The target is a DUF4440 domain-containing protein from Psychromicrobium lacuslunae, possibly one domain of the full protein. Its binding site comprises a helix, the loop that follows it and neighboring strands.

Target sequence: MSAVVERFLSAFVSGTEAAQRAELLREVLLPEAIIVRTCGQQPAIYSVEEFIAPRIELLSSGRFENFREWLVSSQIEVFGDIAQAWCRYSKSWTEAGEEHLEHGMKTVHLIRTGDEWRISAMAWDDERSGLKIPDFQPRDPAIA

Starting binder, a 63-residue minibinder: SDDDELDAFLDRFLEEYSDNRELIFELAIIVKRAMRRGNFDDETRRIMERVYDRLLDFLAPFA

Folding the sequences together gives this model.
């Protein structure tokens, strides 16, 4: 189950490989999946292609260097062919010569179809002034 | 200024078409292709880059 979320997060890379890695997103998302961004603003609700295509264009644009996202931890509940994951994640990149590191939460709903688990819905929010992940000590992958 | 007029137009455009992300994305790609294939002066290219960046920032906010 966490492997599906890890595959989702691993798809976001900057550079010429961005379009190829986007196929991972189409593999792990149901075609009718709903993706929601809140991040301190009015919720933005995306279909799969509304989410993927502009992000691939942006990630391949040359504005970002060394873009990556990774799963820090998750809590997963499974019953039959449904599951949910409460995920702590991080992302990092360089933009205009400045390094960025941000943290957030994703809630992920998964459905098993045949022998595969796929994402049916997800939403995310990121840390900001006044909103911090409780009991969160993110490990720096370069030091671990 | 010309940038202020462009920004005001883009604000109105994005507000009016905010529910049609496919249209906004198709427009961004048209602008990108025109920049790569056209023989535009530097000021026109700068304006096109500004349009392209604004449309993508609307569609895929990372902040």

All structures and binding effects here come from computation rather than measurement. At the outset, the binder's helices 2 and 3 lie against the target helix bearing Glu50, Pro54, Glu57 and Leu58, while the binder's tail reaches the target's Arg37, Phe67 and Lys91. Each step mutates the binder and compares it with the incumbent, the best design so far.

Step 1. What happens with tyrosine in place of both Ala60, in helix 3, and Phe62, in the tail?

Result: Predicted affinity falls sharply. Ala60 rests against the target's Pro54 and Arg55, and Phe62 against its Arg55, Leu58, Leu59 and Phe67, but the variant has no reliable pose. Either the added ring at 60 or the added hydroxyl at 62 may fit poorly.

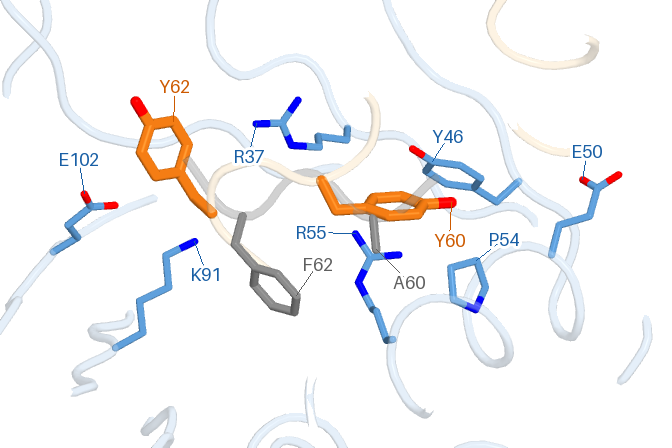
Tyrosines in place of Ala60 and Phe62 near the target's Pro54, Arg55 and Lys91, with old side chains gray, new ones orange and target residues blue. Here and below, any dashes link polar atoms that lie close in one sampled model; a bond that most other predictions lack is treated as absent in the text.

Step 2. How does tryptophan in place of Leu59, in helix 3, fare?

Result: It is predicted to be strongly deleterious. Leucine sits against the target's Pro54, whereas tryptophan yields no dependable binding geometry. Its double ring is probably too bulky here.

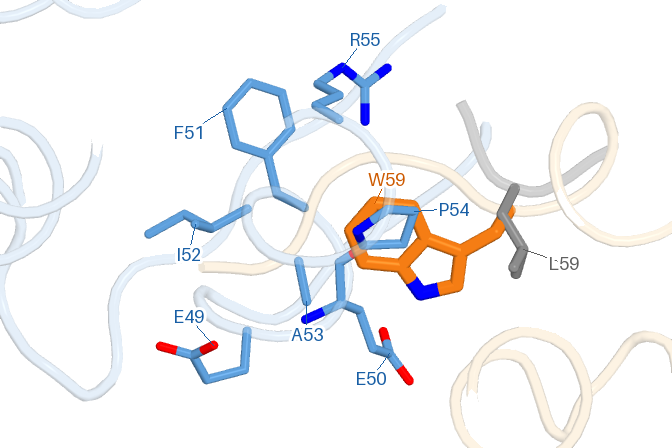
Tryptophan in place of Leu59, overlaid on the incumbent's pose near the target's Glu50 and Pro54.

Step 3. What about histidine in place of Phe25, in helix 2, with tyrosine in place of Phe62?

Result: The variant is predicted to bind far worse, and its placement is uncertain. Phe25 covers the target's Ala53, Pro54 and Glu57, a largely nonpolar surface that may suit polar histidine less well. Tyr62 could also be responsible.

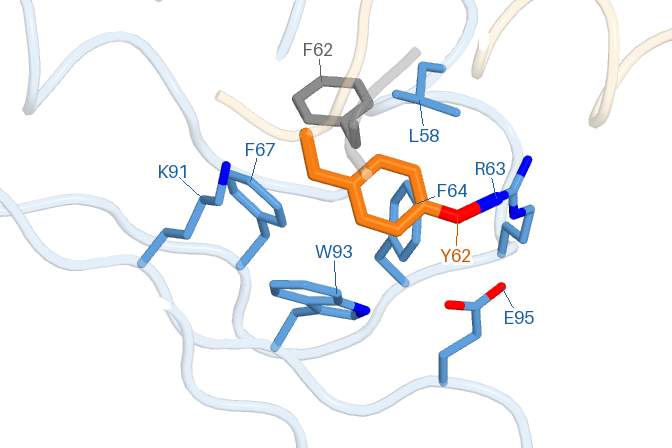
Tyrosine in place of Phe62 near the target's Leu58, Phe64, Phe67 and Trp93.

Step 4. What follows from glycine in place of Pro61 and proline in place of Ala63, both in the tail?

Result: Predicted affinity rises, and this becomes the incumbent. Where Pro61 leaned on the target's Arg37, Gly61 hydrogen-bonds to it through the backbone. Pro63 meets the target's Trp93, whereas Ala63 had no lasting partner.

Nearby, the backbones of binder Leu59 and Ala60 gain hydrogen bonds to the target's Tyr46 and Arg55, respectively, and binder Asp53 settles against the target's Arg63. Ala60 leaves the target's Pro54, and Phe62 loses its contact with the target's Leu59 and its bond to Lys91. Flexible glycine and rigid proline seem to reseat the tail, though their contributions cannot be separated.

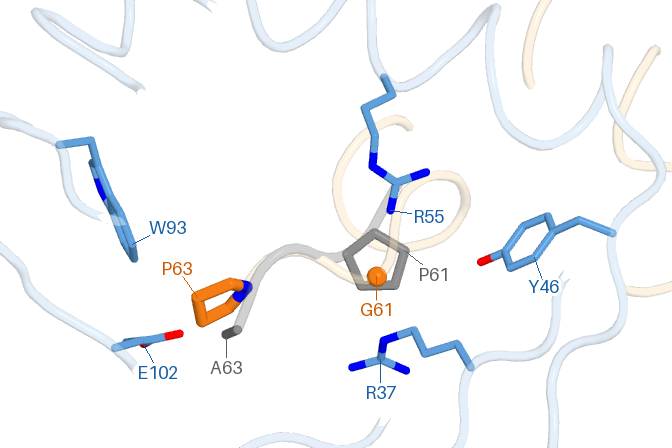
Glycine in place of Pro61 and proline in place of Ala63 near the target's Arg37, Arg55 and Trp93.

Step 5. What is the effect of glutamine in place of Arg21, in helix 2, and valine in place of Tyr52, in helix 3?

Result: The pair is predicted to be neutral, so the incumbent stays. Gln21 retains arginine's hydrogen bond to the target's Ile45 backbone and its contact with Tyr46, but not the salt bridge to Glu50. Val52 gives up tyrosine's hydrogen bond and packing with the target's Glu57, and binder Gly61 loses its bond to the target's Arg37. These interactions appear dispensable, unless something offsets their loss.

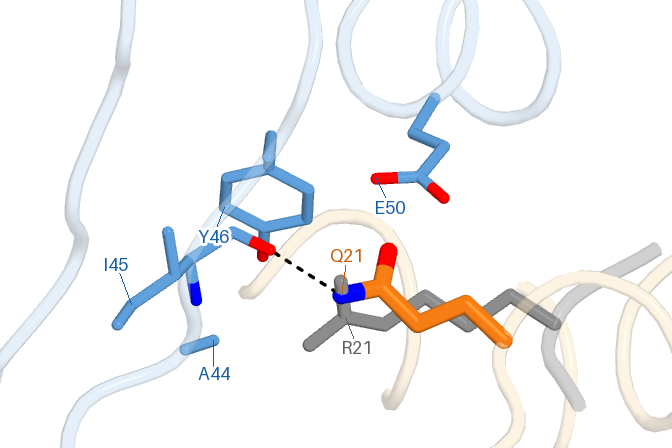
Glutamine in place of Arg21 beside the target's Ile45, Tyr46 and Glu50.

Step 6. How does alanine in place of Leu56, in helix 3, compare?

Result: It is expected to reduce affinity greatly. Leucine lies against the target's Glu57 and Leu58, and with alanine no convincing pose emerges. A lone methyl group probably leaves that space underfilled.

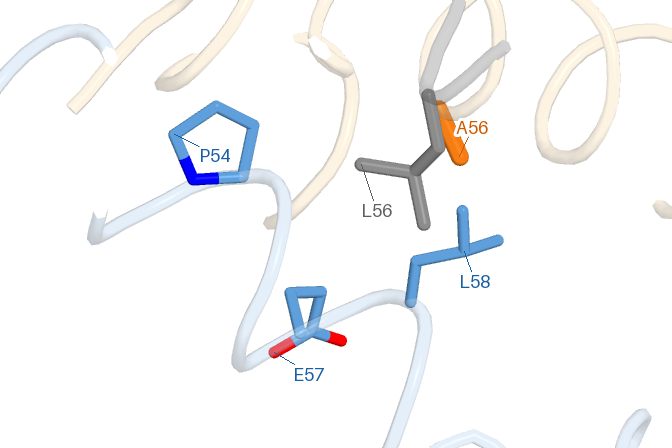
Alanine in place of Leu56, overlaid on the incumbent's pose near the target's Glu57 and Leu58.

Step 7. What comes of isoleucine in place of Asp57, in helix 3, and leucine in place of Phe62?

Result: Predicted affinity falls steeply, with no settled pose. Asp57 forms a salt bridge with the target's Arg63, which isoleucine cannot do. Phe62 now touches the target's Leu58, Phe64, Phe67 and Trp93, where leucine may sit differently. Either mutation could account for the loss.

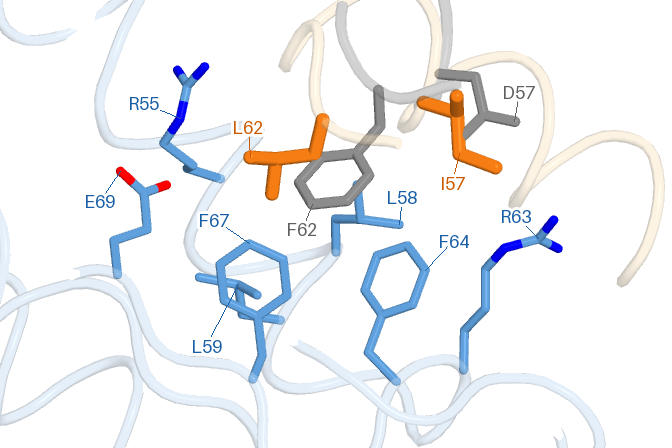
Isoleucine in place of Asp57 and leucine in place of Phe62 near the target's Leu58, Arg63 and Phe67.

Step 8. What does glutamate in place of Gly61 do?

Result: It is predicted to be highly deleterious. Glycine's backbone bonds to the target's Arg37, and although glutamate might seem a natural partner for arginine, the variant cannot be placed reliably. The contacts do not explain this; perhaps a long, charged side chain disturbs the tail's shape.

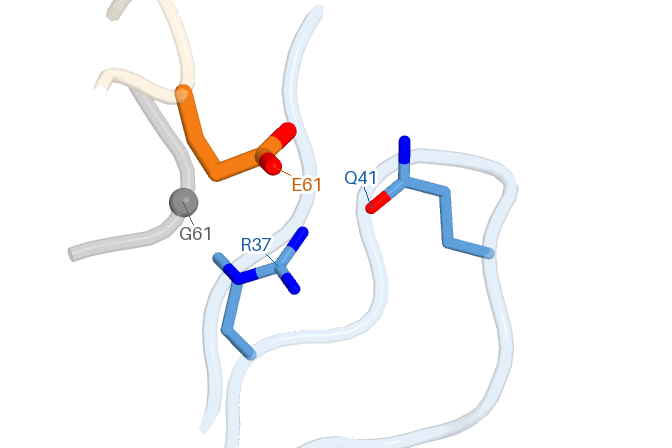
Glutamate in place of Gly61 near the target's Arg37 and Gln41.

Step 9. And asparagine in place of Asp57?

Result: This variant is predicted to bind worse. The salt bridge to the target's Arg63 becomes a hydrogen bond. Binder Asp53 also loses its packing and salt bridge with that arginine, and binder Pro63 leaves the target's Trp93. Since asparagine is nearly aspartate's shape, the negative charge likely matters.

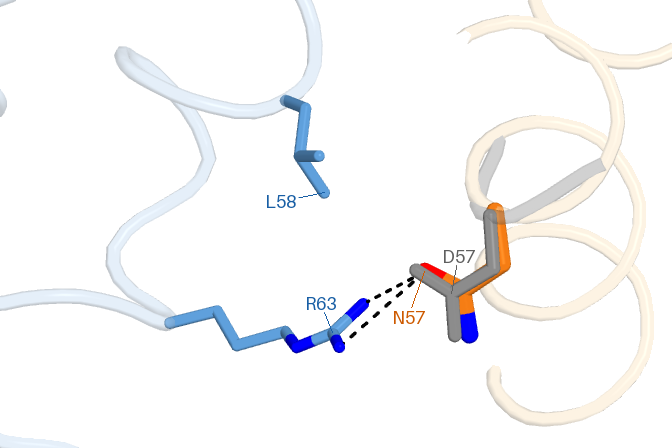
Asparagine in place of Asp57 beside the target's Leu58 and Arg63.

Step 10. How do tyrosine in place of Arg21 and histidine in place of Phe25 fare together?

Result: A large fall in affinity is predicted, and the binding mode becomes unclear. A rigid ring may not reproduce arginine's reach to the target's Ile45 backbone, while histidine again replaces the nonpolar ring over the target's Pro54. The effects are not separable.

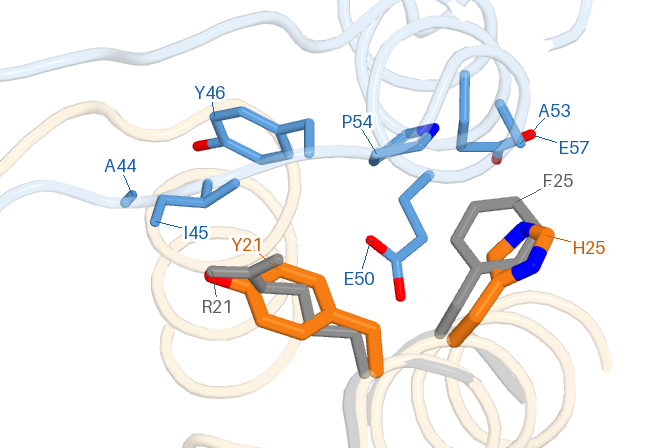
Tyrosine in place of Arg21 and histidine in place of Phe25, overlaid on the incumbent's pose near the target's Ile45, Glu50 and Pro54.

Step 11. What happens with lysine in place of Leu59 and glutamine in place of Ala60?

Result: Together they are expected to reduce affinity markedly. In the incumbent, these residues touch the target's Pro54 and Arg55 and make backbone bonds to its Tyr46 and Arg55. The variant has no trustworthy pose, perhaps because long polar side chains disrupt this close approach.

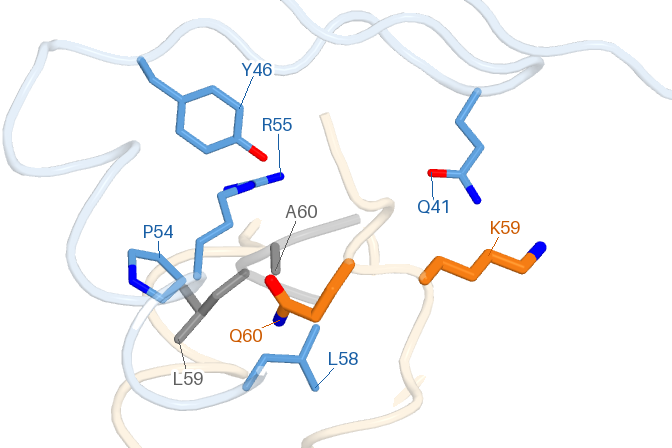
Lysine in place of Leu59 and glutamine in place of Ala60 near the target's Tyr46, Pro54 and Arg55.

Step 12. What about threonine in place of Ala60?

Result: It is predicted to be beneficial and joins the incumbent. Threonine keeps alanine's packing and backbone bond with the target's Arg55 and also reaches its Pro54 and Leu58. A short, branched side chain seems to fill room that tyrosine or glutamine may overrun.

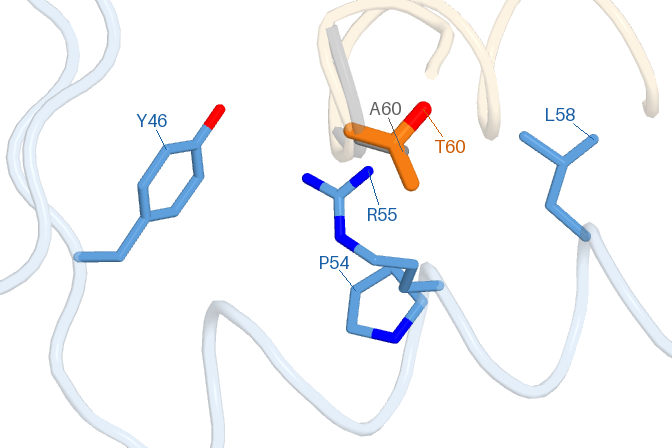
Threonine in place of Ala60 among the target's Pro54, Arg55 and Leu58.

Step 13. What follows from serine in place of Arg21 and histidine in place of Phe25?

Result: Predicted affinity falls a long way, and no clear pose remains. Serine is probably too short to reach the target's Ile45 and Tyr46 as arginine does. His25 is a suspect too, since every variant carrying it fares badly, though it never appears alone.

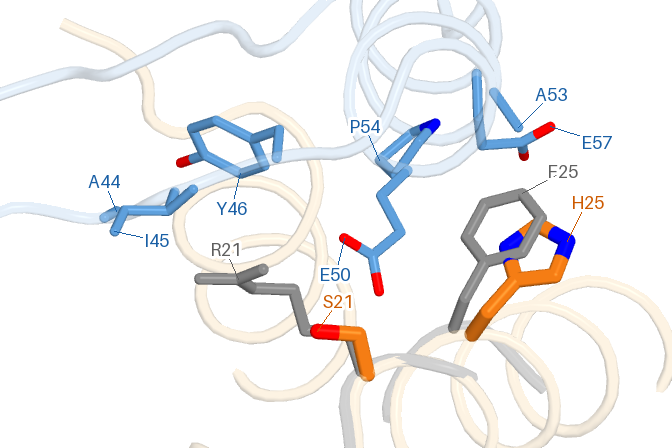
Serine in place of Arg21 and histidine in place of Phe25, overlaid on the incumbent's pose near the target's Ile45, Tyr46 and Pro54.

Step 14. How do tyrosine in place of Phe25 and lysine in place of Asp53, in helix 3, compare?

Result: The variant is predicted to bind worse. Tyr25 preserves phenylalanine's contacts, but Lys53 replaces a salt bridge to the target's Arg63 with a nearby like charge. Binder Arg21 gains contact with the target's Ala44 but loses its bridge to Glu50, and binder Lys32 and Tyr52 stop packing against the target's Glu57. Repulsion is a plausible cause, though Tyr25 may contribute.

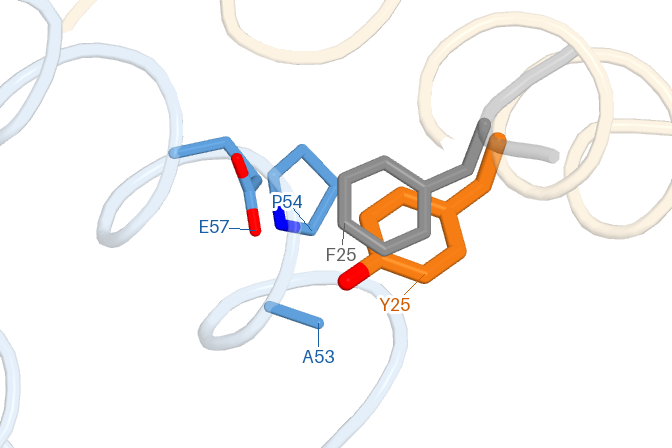
Tyrosine in place of Phe25 against the target's Ala53, Pro54 and Glu57.

Step 15. What is the effect of aspartate in place of Arg21?

Result: The mutation is predicted to be severely deleterious, leaving the pose unresolved. Aspartate probably falls short of the target's Ile45 backbone and repels its Glu50, arginine's former partner. Uncharged, longer Gln21 was tolerated in step 5, which fits this reading.

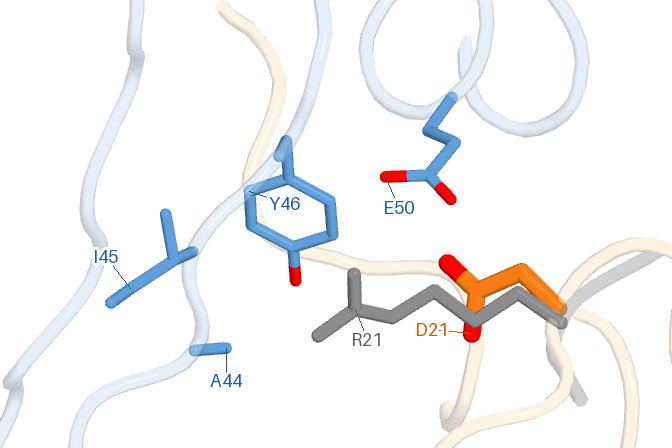
Aspartate in place of Arg21, overlaid on the incumbent's pose near the target's Ile45, Tyr46 and Glu50.

Step 16. What does tyrosine in place of Asp53 do?

Result: It is expected to enhance affinity and is carried forward. The salt bridge to the target's Arg63 goes, but the ring spreads across the target's Leu58, Ser61 and Arg63, and the tyrosine hydrogen-bonds to Ser61, including its backbone. This broader fit apparently outweighs the lost charge pair.

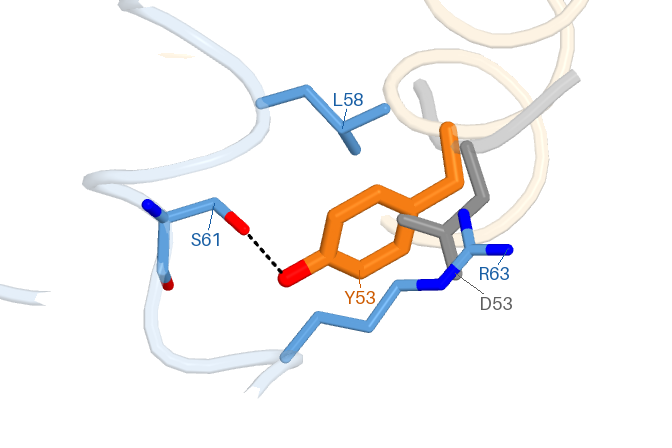
Tyrosine in place of Asp53 beside the target's Leu58, Ser61 and Arg63.

Step 17. How does leucine in place of Phe40, in a binder loop, fare?

Result: Predicted affinity falls, so Phe40 stays. Neither residue consistently touches the target, and contacts therefore offer no explanation. The ring may support the binder's own fold.

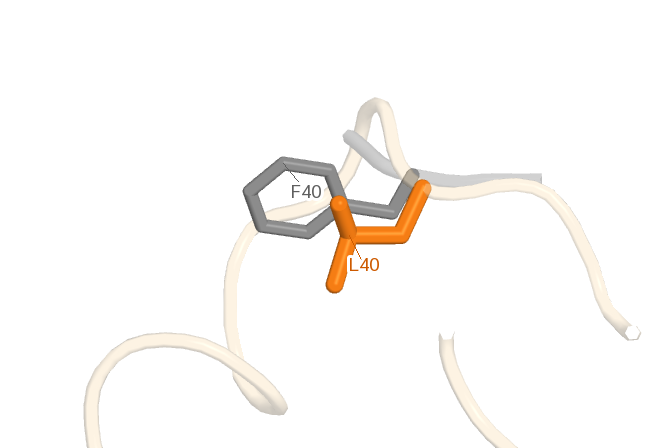
Leucine in place of Phe40, with no target residue close enough to draw.

Step 18. What comes of leucine in place of Ile29, in helix 2, and glycine in place of Phe62?

Result: The pair is predicted to bind better and becomes the incumbent. Leu29 touches the target's Glu57, as isoleucine did. Gly62 surrenders the ring's contacts with the target's Leu58, Phe64 and Phe67 but makes a backbone hydrogen bond to its Arg55, while binder Pro63 moves onto the target's Phe64 and Phe67. Glycine may let proline take over this aromatic patch, which Tyr62 or Leu62 would presumably obstruct, though a contribution from Leu29 cannot be excluded.

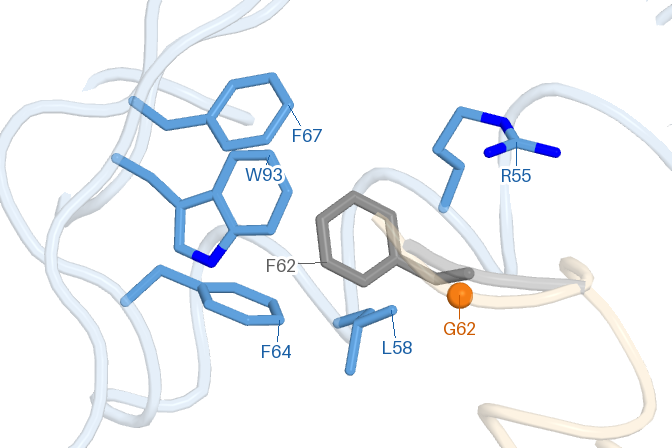
Glycine in place of Phe62 near the target's Arg55, Phe64, Phe67 and Trp93.

The best design overall thus carries Leu29, Tyr53, Thr60, Gly61, Gly62 and Pro63. It has a confidently modelled interface and is predicted to bind far better than the start.

Final sequence: SDDDELDAFLDRFLEEYSDNRELIFELALIVKRAMRRGNFDDETRRIMERVYYRLLDFLTGGP

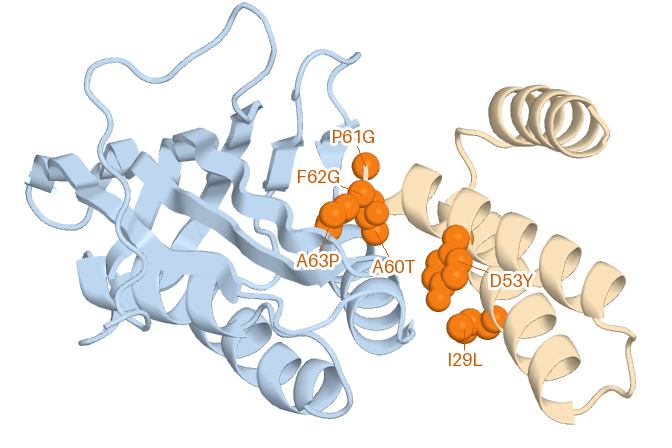
The final complex, with the target pale blue, the binder pale orange and side chains that differ from the start as orange spheres.

What does this target want from a binder? Along its helix, from Ala53 to Leu58, the predictions favor closely fitted, mostly nonpolar side chains: binder Phe25, Leu56, Leu59 and the compact Thr60. Around the target's Ser61 and Arg63, they favor a hydrogen-bonding aromatic at binder position 53 and a negative charge at 57. Binder position 21 seems to need a long hydrogen-bond donor, arginine or glutamine, for the target's Ile45 backbone. The target's Glu57 is flanked by binder Leu29, Lys32 and Tyr52, of which the tyrosine appears replaceable. The favored tail is Gly61, Gly62 and Pro63, offering backbone bonds to the target's Arg37, Arg55 and Lys91 and a proline ring to its Phe64, Phe67 and Trp93.

The predictions argue against an acid at binder position 21 or 61, shrinking Leu56, a bulky ring at 59, neutralizing Asp57 and replacing Phe40 with leucine. Paired mutations also cast doubt, less firmly, on histidine at 25, lysine at 53 or 59, large side chains at 60, and tyrosine or leucine at 62.